User: How can a binder cover a helical surface where charged glutamates lie beside nonpolar side chains? The target is a stress-response A/B barrel domain-containing protein from Bacteroidales, and the binder is a nanobody.

Target: MYRHIVLFKFRDDIDSLNREKAFLSFKEEIEALPAIIPTIKEIEVGKNKNESEVWDICLNSLFESLEDIKAYGLHPAHQEIAAKLKPLLTSRSCVDYKSWID

Starting nanobody: EVQLVESGGGVVQPGGSLRLSCAASGFTFSRYLYYWYRQAAGIERELIAAITSRGYALYVDSVKGRFTISRDNSENTMYLQMNSLRAEDTGLYYCARARAGVKARGGTTDFIDSWGQGTLVTVSS

Modelled complex:
């Protein structure tokens, strides 16, 4: 099994109300995707509570393979959701790693 | 007593349109995610569309661009507008409910907590 972990940082000019609205929409829409993208085995979007770090949002997901992660990234439903968040972001970082416990 | 009641099914020619409704009662409608499933003869129910509690709509590829799921919280009703219907769209259409914030899982329906009885859609020339 593979974990797909993504960190997002909002642009500084996005106020707290718009950050909260964007987070809630992104969380709800992303977490609905497994219904139509069955290769997503687990997915969760959370707010960063570590105040010493710069990241605002974490996406944590689980897939059976790197190929399934790539297909998820290319899926039109995912791309539509990602396109709404992208203009609000200044930074994104991503790691994919093999989960030996799952 | 939670109830979901589908209506609007019927017989239609290829290329035609139908609007399905799912009337909900016995719960706070706005808190839930809603789904449309369809079942052709001899096949398991398949998800075709979903709508989140905040109104975001998702579709499988076979219906995207032709079907529109929507919800009206003031009428406690979910809808499926079906355009450009094809013979392959024939089947029994079910509305289904899941609680807002419940994580969906691929390849399962265990996140669905209520089903309607179904409404039949027949697309034939």
């Amino acid at each position: 099994m593979y974990r797909h972990i993504v960190l997002f940082k909002f642009r500084d000019d996005i106020d707290s109300l718009n950050r909260e609205k964007a987070f809630l929409s992104f969380k709800e829409e992303i977490e609905a995707l497994p219904a139509i993208i069955p290769t997503i085995k687990e997915i969760e979007v959370g707010k960063n509570k570590n105040e010493s770090e710069v990241w605002d949002i974490c996406l944590n997901s689980l897939f059976e393979s790197l190929e399934d992660i790539k297909a998820y990234g290319l899926h039109p439903a995912h791309q539509e959701i990602a396109a709404k968040l992208k203009p609000l972001l200044t930074s994104r970082s991503c790691v994919d790693y093999k989960s030996w416990i799952d | 007593e939670v109830q979901l009641v589908e209506s609007g099914g019927g017989v239609v020619q290829p290329g035609g349109s139908l609007r399905l409704s799912c009337a909900a009662s016995g719960f706070t409608f706005s808190r839930y995610l809603y789904y449309w499933y369809r079942q052709a003869a001899g096949i398991e129910r398949e998800l075709i569309a979903a709508i989140t509690s905040r109104g975001y709509a998702l579709y499988v590829d076979s219906v995207k661009g032709r079907f529109t799921i929507s919800r009206d919280n003031s009428e406690n009703t979910m809808y499926l507008q079906m355009n450009s219907l094809r013979a392959e769209d024939t089947g029994l259409y079910y509305c289904a409910r899941a609680r807002a914030g419940v994580k969906a899982r691929g390849g399962t329906t265990d996140f669905i907590d209520s089903w309607g009885q179904g409404t039949l859609v027949t697309v034939s020339s």

Advisor: Covering nonpolar surface is generally favorable, but taking water away from a carboxylate is costly unless a polar partner replaces it. All structures and binding outcomes here are computed, not measured. Residues are numbered sequentially along each chain, not by an antibody scheme. Each round mutates the working design, meaning the best nanobody so far, and is compared with it.

User: Y56 in CDR2 rests against target E29 and I81. Does the Y56R variant hold on as well as before?

Advisor: No, it is predicted to hold on far less well, and no reliable bound structure emerges. A positive charge near glutamate apparently cannot replace the aromatic ring.

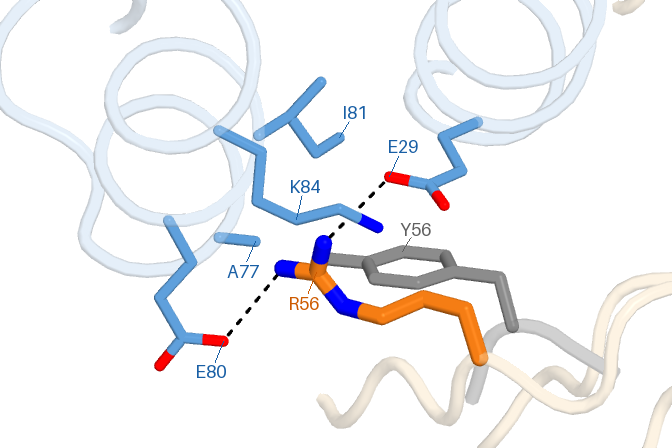
Y56R, with the old side chain gray, the new one orange, and target E29, A77, E80, I81 and K84 blue. The close-ups each come from a single predicted structure, whose polar contacts are dashed; only those that persist from model to model count as bonds in the text.

User: S53 in CDR2 hydrogen-bonds to target E28, and A104 in CDR3 lies against target P34 and A35. Does S53T with A104V outperform the working design?

Advisor: Yes, in the predictions, so both carry forward. T53 keeps the hydrogen bonds and adds packing against target E28, V104 keeps alanine's partners, and binder Y56 gains a hydrogen bond to target E80. Slightly fuller side chains may fit more snugly, though neither can be credited alone.

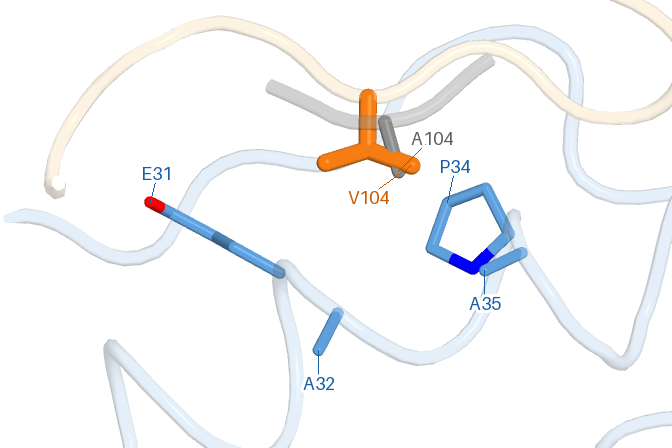
A104V beside target E31, A32, P34 and A35.

User: In CDR2, T52 hydrogen-bonds to target E28, while R54 holds it through a salt bridge and a backbone hydrogen bond and touches target L24. Should I prioritize T52N with R54K?

Advisor: No, predicted binding falls sharply, leaving no dependable complex to inspect. The pair may misplace the hydrogen-bond donors around target E28.

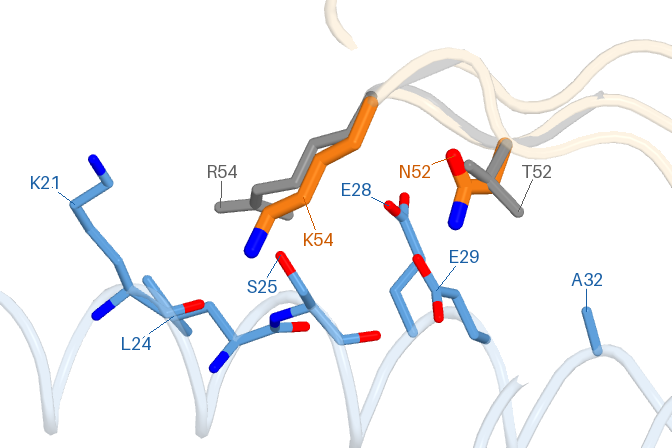
T52N and R54K, laid onto the earlier design's pose, near target L24, S25, E28 and E29.

User: Y35 in CDR1 only grazes target A35. After Y35V, does binding go down?

Advisor: Yes, predicted binding goes down. V35 makes no lasting contact, and although CDR3 gains hydrogen bonds to the target backbone, binder T53 and V104 lose some packing and Y56 loses its bond to target E80. The tyrosine may brace the binding loops.

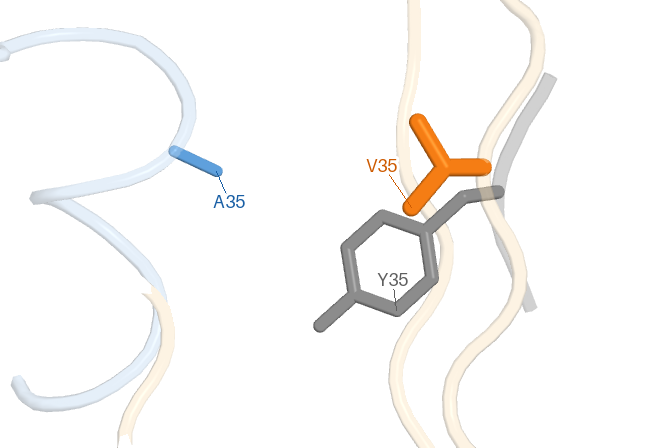
Y35V beside target A35.

User: R54 still pairs with target E28, and G106 in CDR3 brushes target P34, P38 and I40. Is R54F with G106L likely to strengthen binding?

Advisor: No, it is expected to weaken it greatly, and the nanobody cannot be placed with confidence. Lost polar bonding at 54 or crowding at 106 could be responsible.

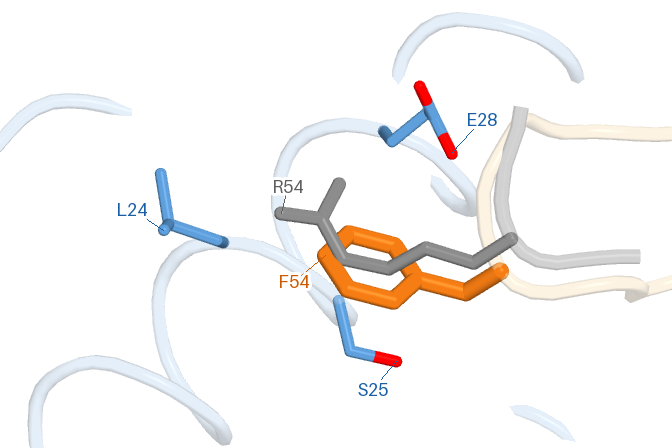
R54F near target L24, S25 and E28.

User: Evaluate the effect on affinity of R54Y, which replaces that same arginine beside target L24 and E28.

Advisor: Predicted affinity increases, and Y54 joins the working design. It lies across target S25, E28 and E29, hydrogen-bonding to E29 and the S25 backbone. Binder L33 and V60 gain packing, while T52 loses its hydrogen bond to target E28. A ring with a polar tip seems to suit this helix.

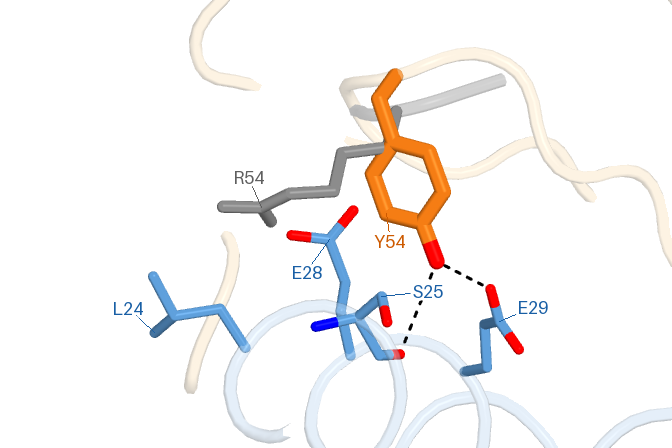
R54Y near target L24, S25, E28 and E29.

User: L58 in CDR2 nestles among target A32, L33 and I36, and G107 in CDR3 skims target P34 and P38. Does L58F with G107E hold on as well?

Advisor: No, its modelled hold is much weaker, with no convincing bound arrangement. Phenylalanine may overfill the nonpolar patch, or glutamate may suit neither the loop nor the acidic target.

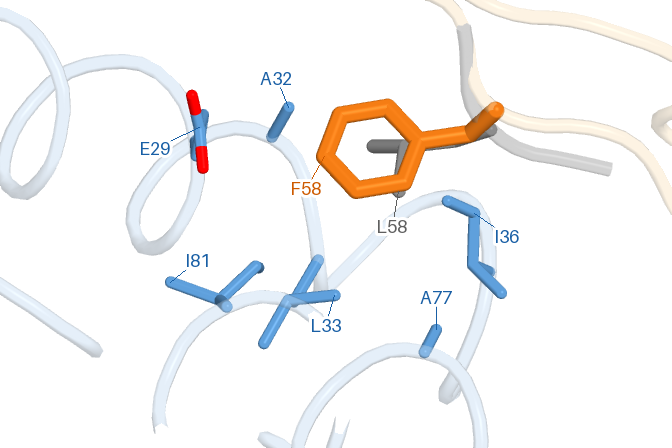
L58F among target A32, L33, I36 and I81.

User: Y59 in CDR2 lightly touches target I36, and V104 sits against target P34 and A35. Does Y59A with V104T outperform the working design?

Advisor: No, it is predicted to underperform by a wide margin. A59 keeps the faint contact, while T104 hydrogen-bonds to the backbone of target E31 and keeps P34 but loses A35. The new bond may not repay the lost nonpolar packing, or Y59 may support CDR2.

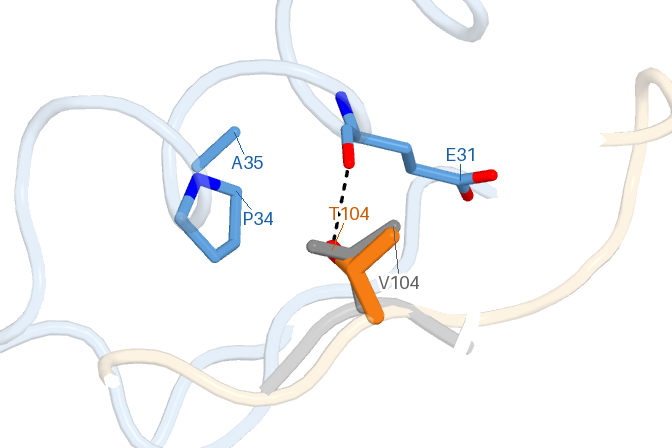
V104T beside target E31, P34 and A35.

User: R105 in CDR3 makes only glancing contact with target P34, I40 and K41. Should I prioritize R105G?

Advisor: No, computed binding drops steeply and the complex becomes uncertain. Such faint contacts do not explain this; glycine may make the loop too flexible.

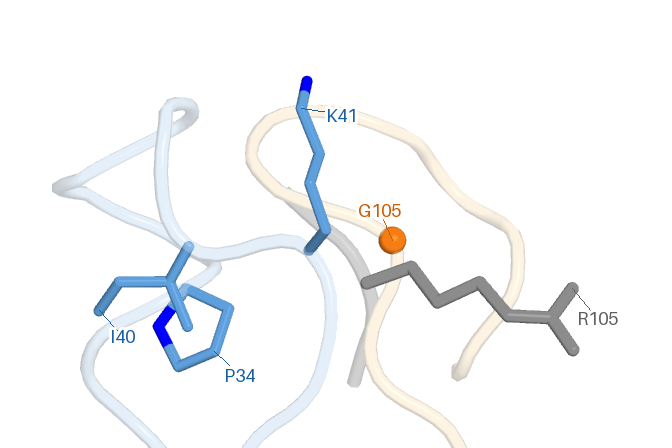
R105G near target P34, I40 and K41.

User: Y54 spans target S25, E28 and E29, while Y56 touches target E29, I81 and K84 and bonds to E80. After Y54R with Y56S, does binding go down?

Advisor: Yes, it is predicted to fall a long way. R54 touches only target S25, and S56 hydrogen-bonds to target E29 and K84 but loses E80 and I81. The new polar bonds probably cannot replace the surface the rings cover.

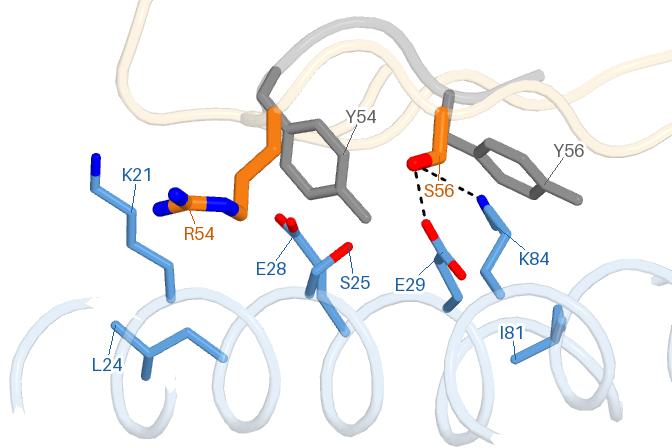
Y54R and Y56S near target S25, E28, E29, I81 and K84.

User: Y56 has those same partners, and G106 now forms a backbone-to-backbone hydrogen bond with target I40. Is Y56L with G106D likely to strengthen binding?

Advisor: No, much weaker binding is expected, with no trustworthy placement. Leucine cannot hydrogen-bond to target E80, and aspartate may distort CDR3; either could matter.

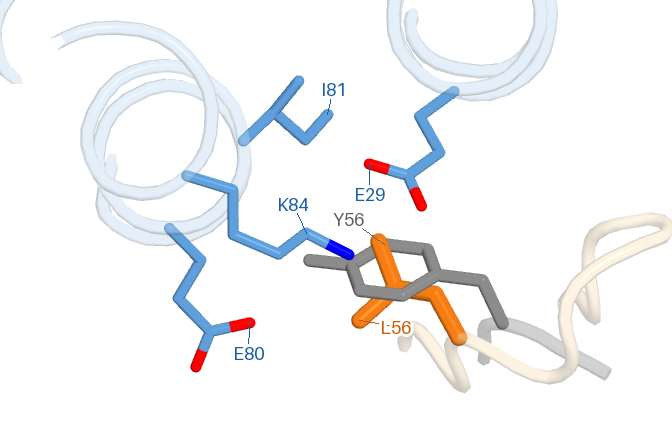
Y56L beside target E29, E80, I81 and K84.

User: Y59 grazes target I36, as G107 does target P34 and P38. Evaluate the effect of Y59P with G107H on affinity.

Advisor: Computed affinity decreases. P59 has no stable contact, H107 just brushes target P38, and binder L58 loses its packing against target A32 and L33. Proline may disturb its neighbor, though the histidine could also contribute.

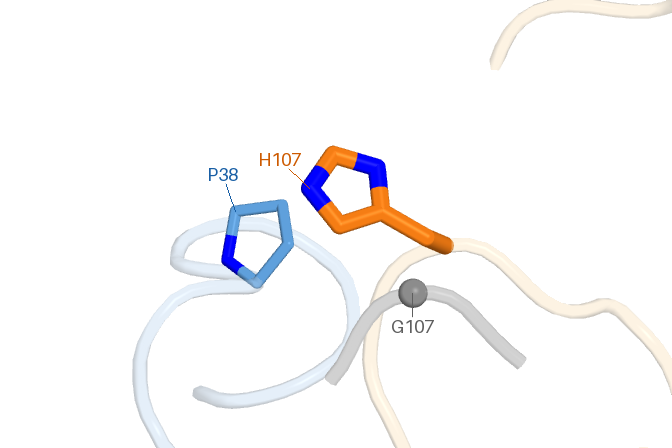
G107H beside target P38.

User: The binder's L33, in CDR1, leans on target E28. Does L33Y hold on as well as before?

Advisor: No, it is predicted to hold on far less well. Y33 hydrogen-bonds to target E28, but binder T53 loses its backbone bond and packing there, and Y54 loses its bond to target S25. The larger ring seems to displace CDR2.

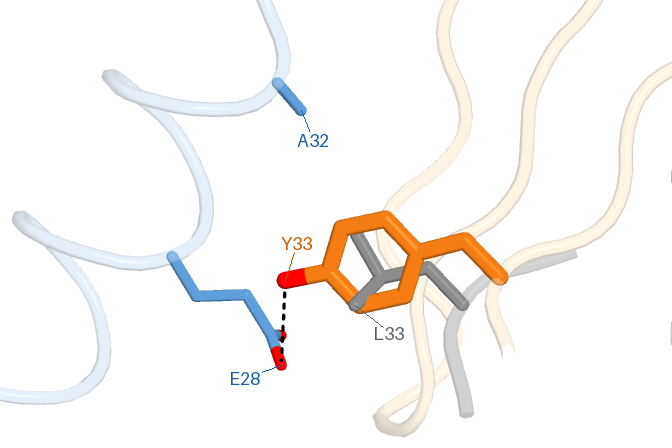
L33Y near target E28 and A32.

User: T53 touches target E28 and hydrogen-bonds to it through both backbone and side chain. Does T53F outperform the working design?

Advisor: No, it underperforms badly in the predictions, which yield no credible complex. Phenylalanine removes the hydroxyl and is probably too bulky for a place that accepts serine and threonine.

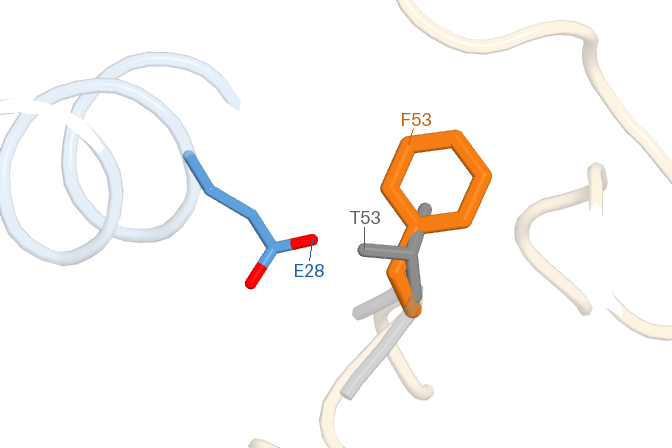
T53F beside target E28.

User: Should I prioritize L33R, which replaces the binder leucine resting on target E28?

Advisor: No, modelled binding falls greatly. R33 hardly touches that glutamate and forms no salt bridge. Together with L33Y, this suggests that leucine's fit matters more here than polar complementarity.

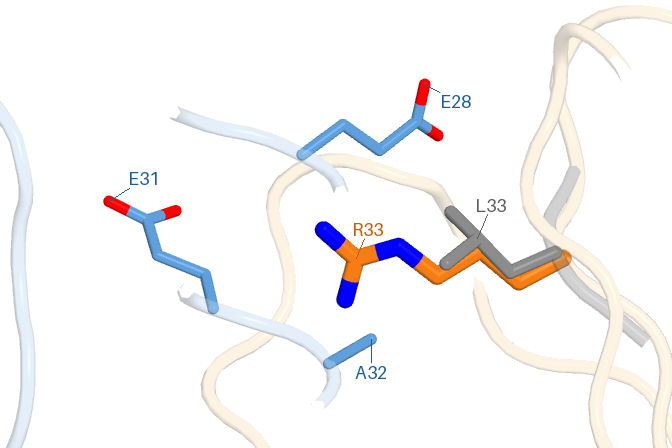
L33R near target E28, E31 and A32.

User: A98 in CDR3 has no persistent contact with the target. After A98H, does binding go down?

Advisor: No, predicted binding goes up instead, and H98 is kept. It makes no lasting contact either. Binder K103 shifts its salt bridge from target E42 to E44, while binder L47 loses packing with target I36 and G106 loses its bond to target I40. These contacts do not clearly explain the gain; CDR3 may settle differently.

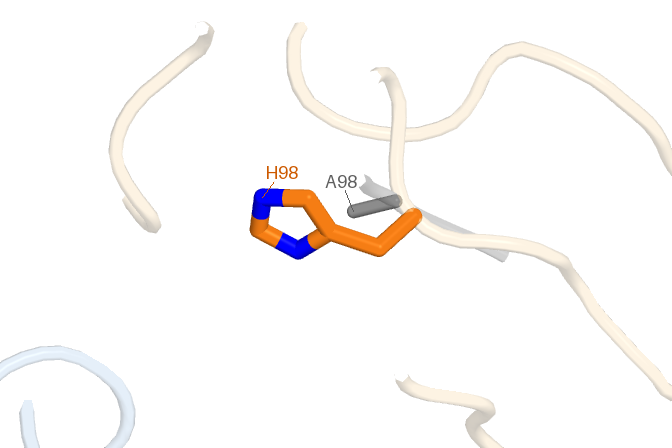
A98H, with no target residue close enough to be drawn.

User: Y56 lies against target E29 and I81 and hydrogen-bonds to E80. Is Y56M likely to strengthen binding?

Advisor: No, it is predicted to weaken it. M56 touches all of those residues but lacks the hydrogen bond, and binder L58 and V60 lose some packing. A flexible chain seems an incomplete substitute for a rigid ring with a hydroxyl.

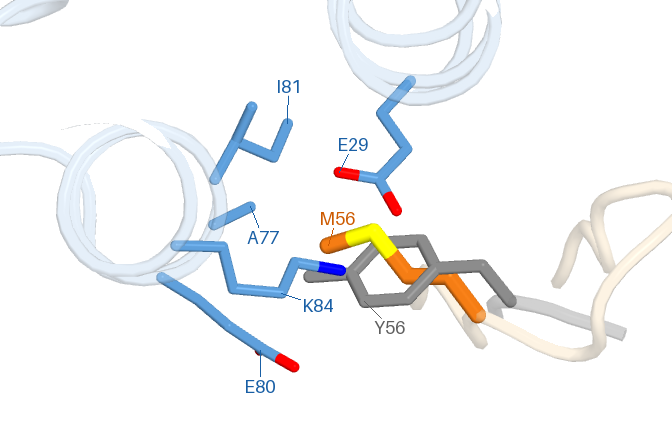
Y56M among target E29, A77, E80, I81 and K84.

User: Y54 covers target S25, E28 and E29, bonding to S25 and E29, while A57 in CDR2 has no steady partner. Evaluate the effect of Y54H with A57P on affinity.

Advisor: Predicted affinity increases, and both enter the working design. H54 covers the same residues and hydrogen-bonds to target E28 and E29, while P57 stays out of steady contact. Histidine may match the glutamates better, or proline may stiffen the loop; this round cannot separate them.

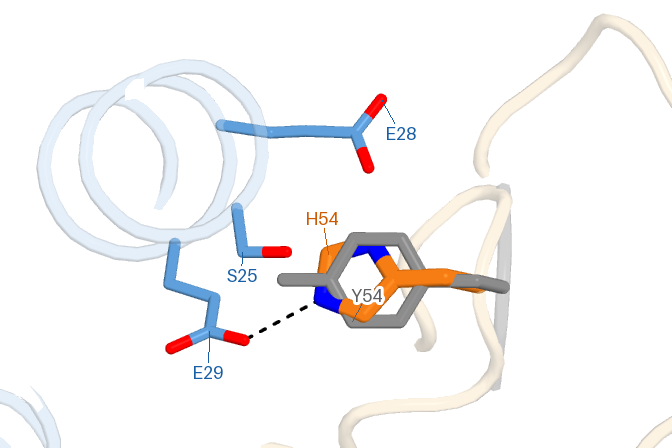
Y54H beside target S25, E28 and E29.

User: Which variant ranks highest overall?

Advisor: The one carrying S53T, R54H, A57P, A98H and A104V relative to the start. It is predicted to bind far better than the starting nanobody, with a confidently modelled interface.

Sequence: EVQLVESGGGVVQPGGSLRLSCAASGFTFSRYLYYWYRQAAGIERELIAAITTHGYPLYVDSVKGRFTISRDNSENTMYLQMNSLRAEDTGLYYCARHRAGVKVRGGTTDFIDSWGQGTLVTVSS

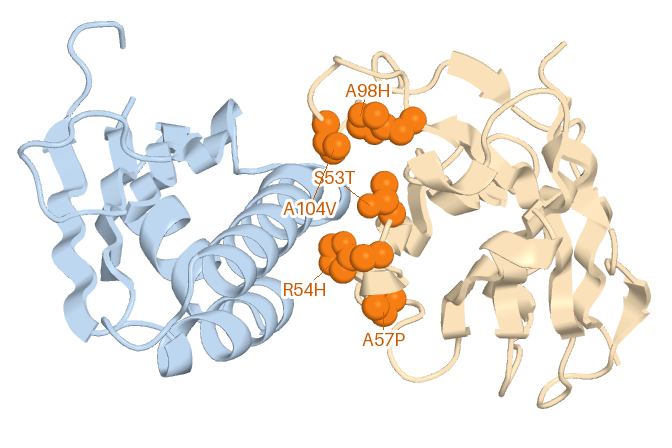
The whole final complex, with the target pale blue, the binder pale orange, and side chains that differ from the start as orange spheres.

User: What does this target want from a binder?

Advisor: The predictions favor an interface led by CDR2 that both packs against the glutamates and hydrogen-bonds to them. Around target E28, that means small hydroxyl-bearing residues at binder positions 52 and 53, a polar ring such as histidine or tyrosine at 54, and leucine at 33. At 56 they favor tyrosine, which covers target E29 and I81 and bonds to E80.

For the nonpolar stretch from target A32 to I36, they favor moderate aliphatic side chains: binder L47, L58, V60 and V104. Binder Y35, H98 and R105 are also preferred despite little direct contact, while the evidence for P57, Y59, G106 and G107 comes only from paired mutations.

They disfavor arginine at binder 33 or 56 despite the nearby acids, large rings at 33 or 53, and new hydrogen bonds that come at the expense of existing packing.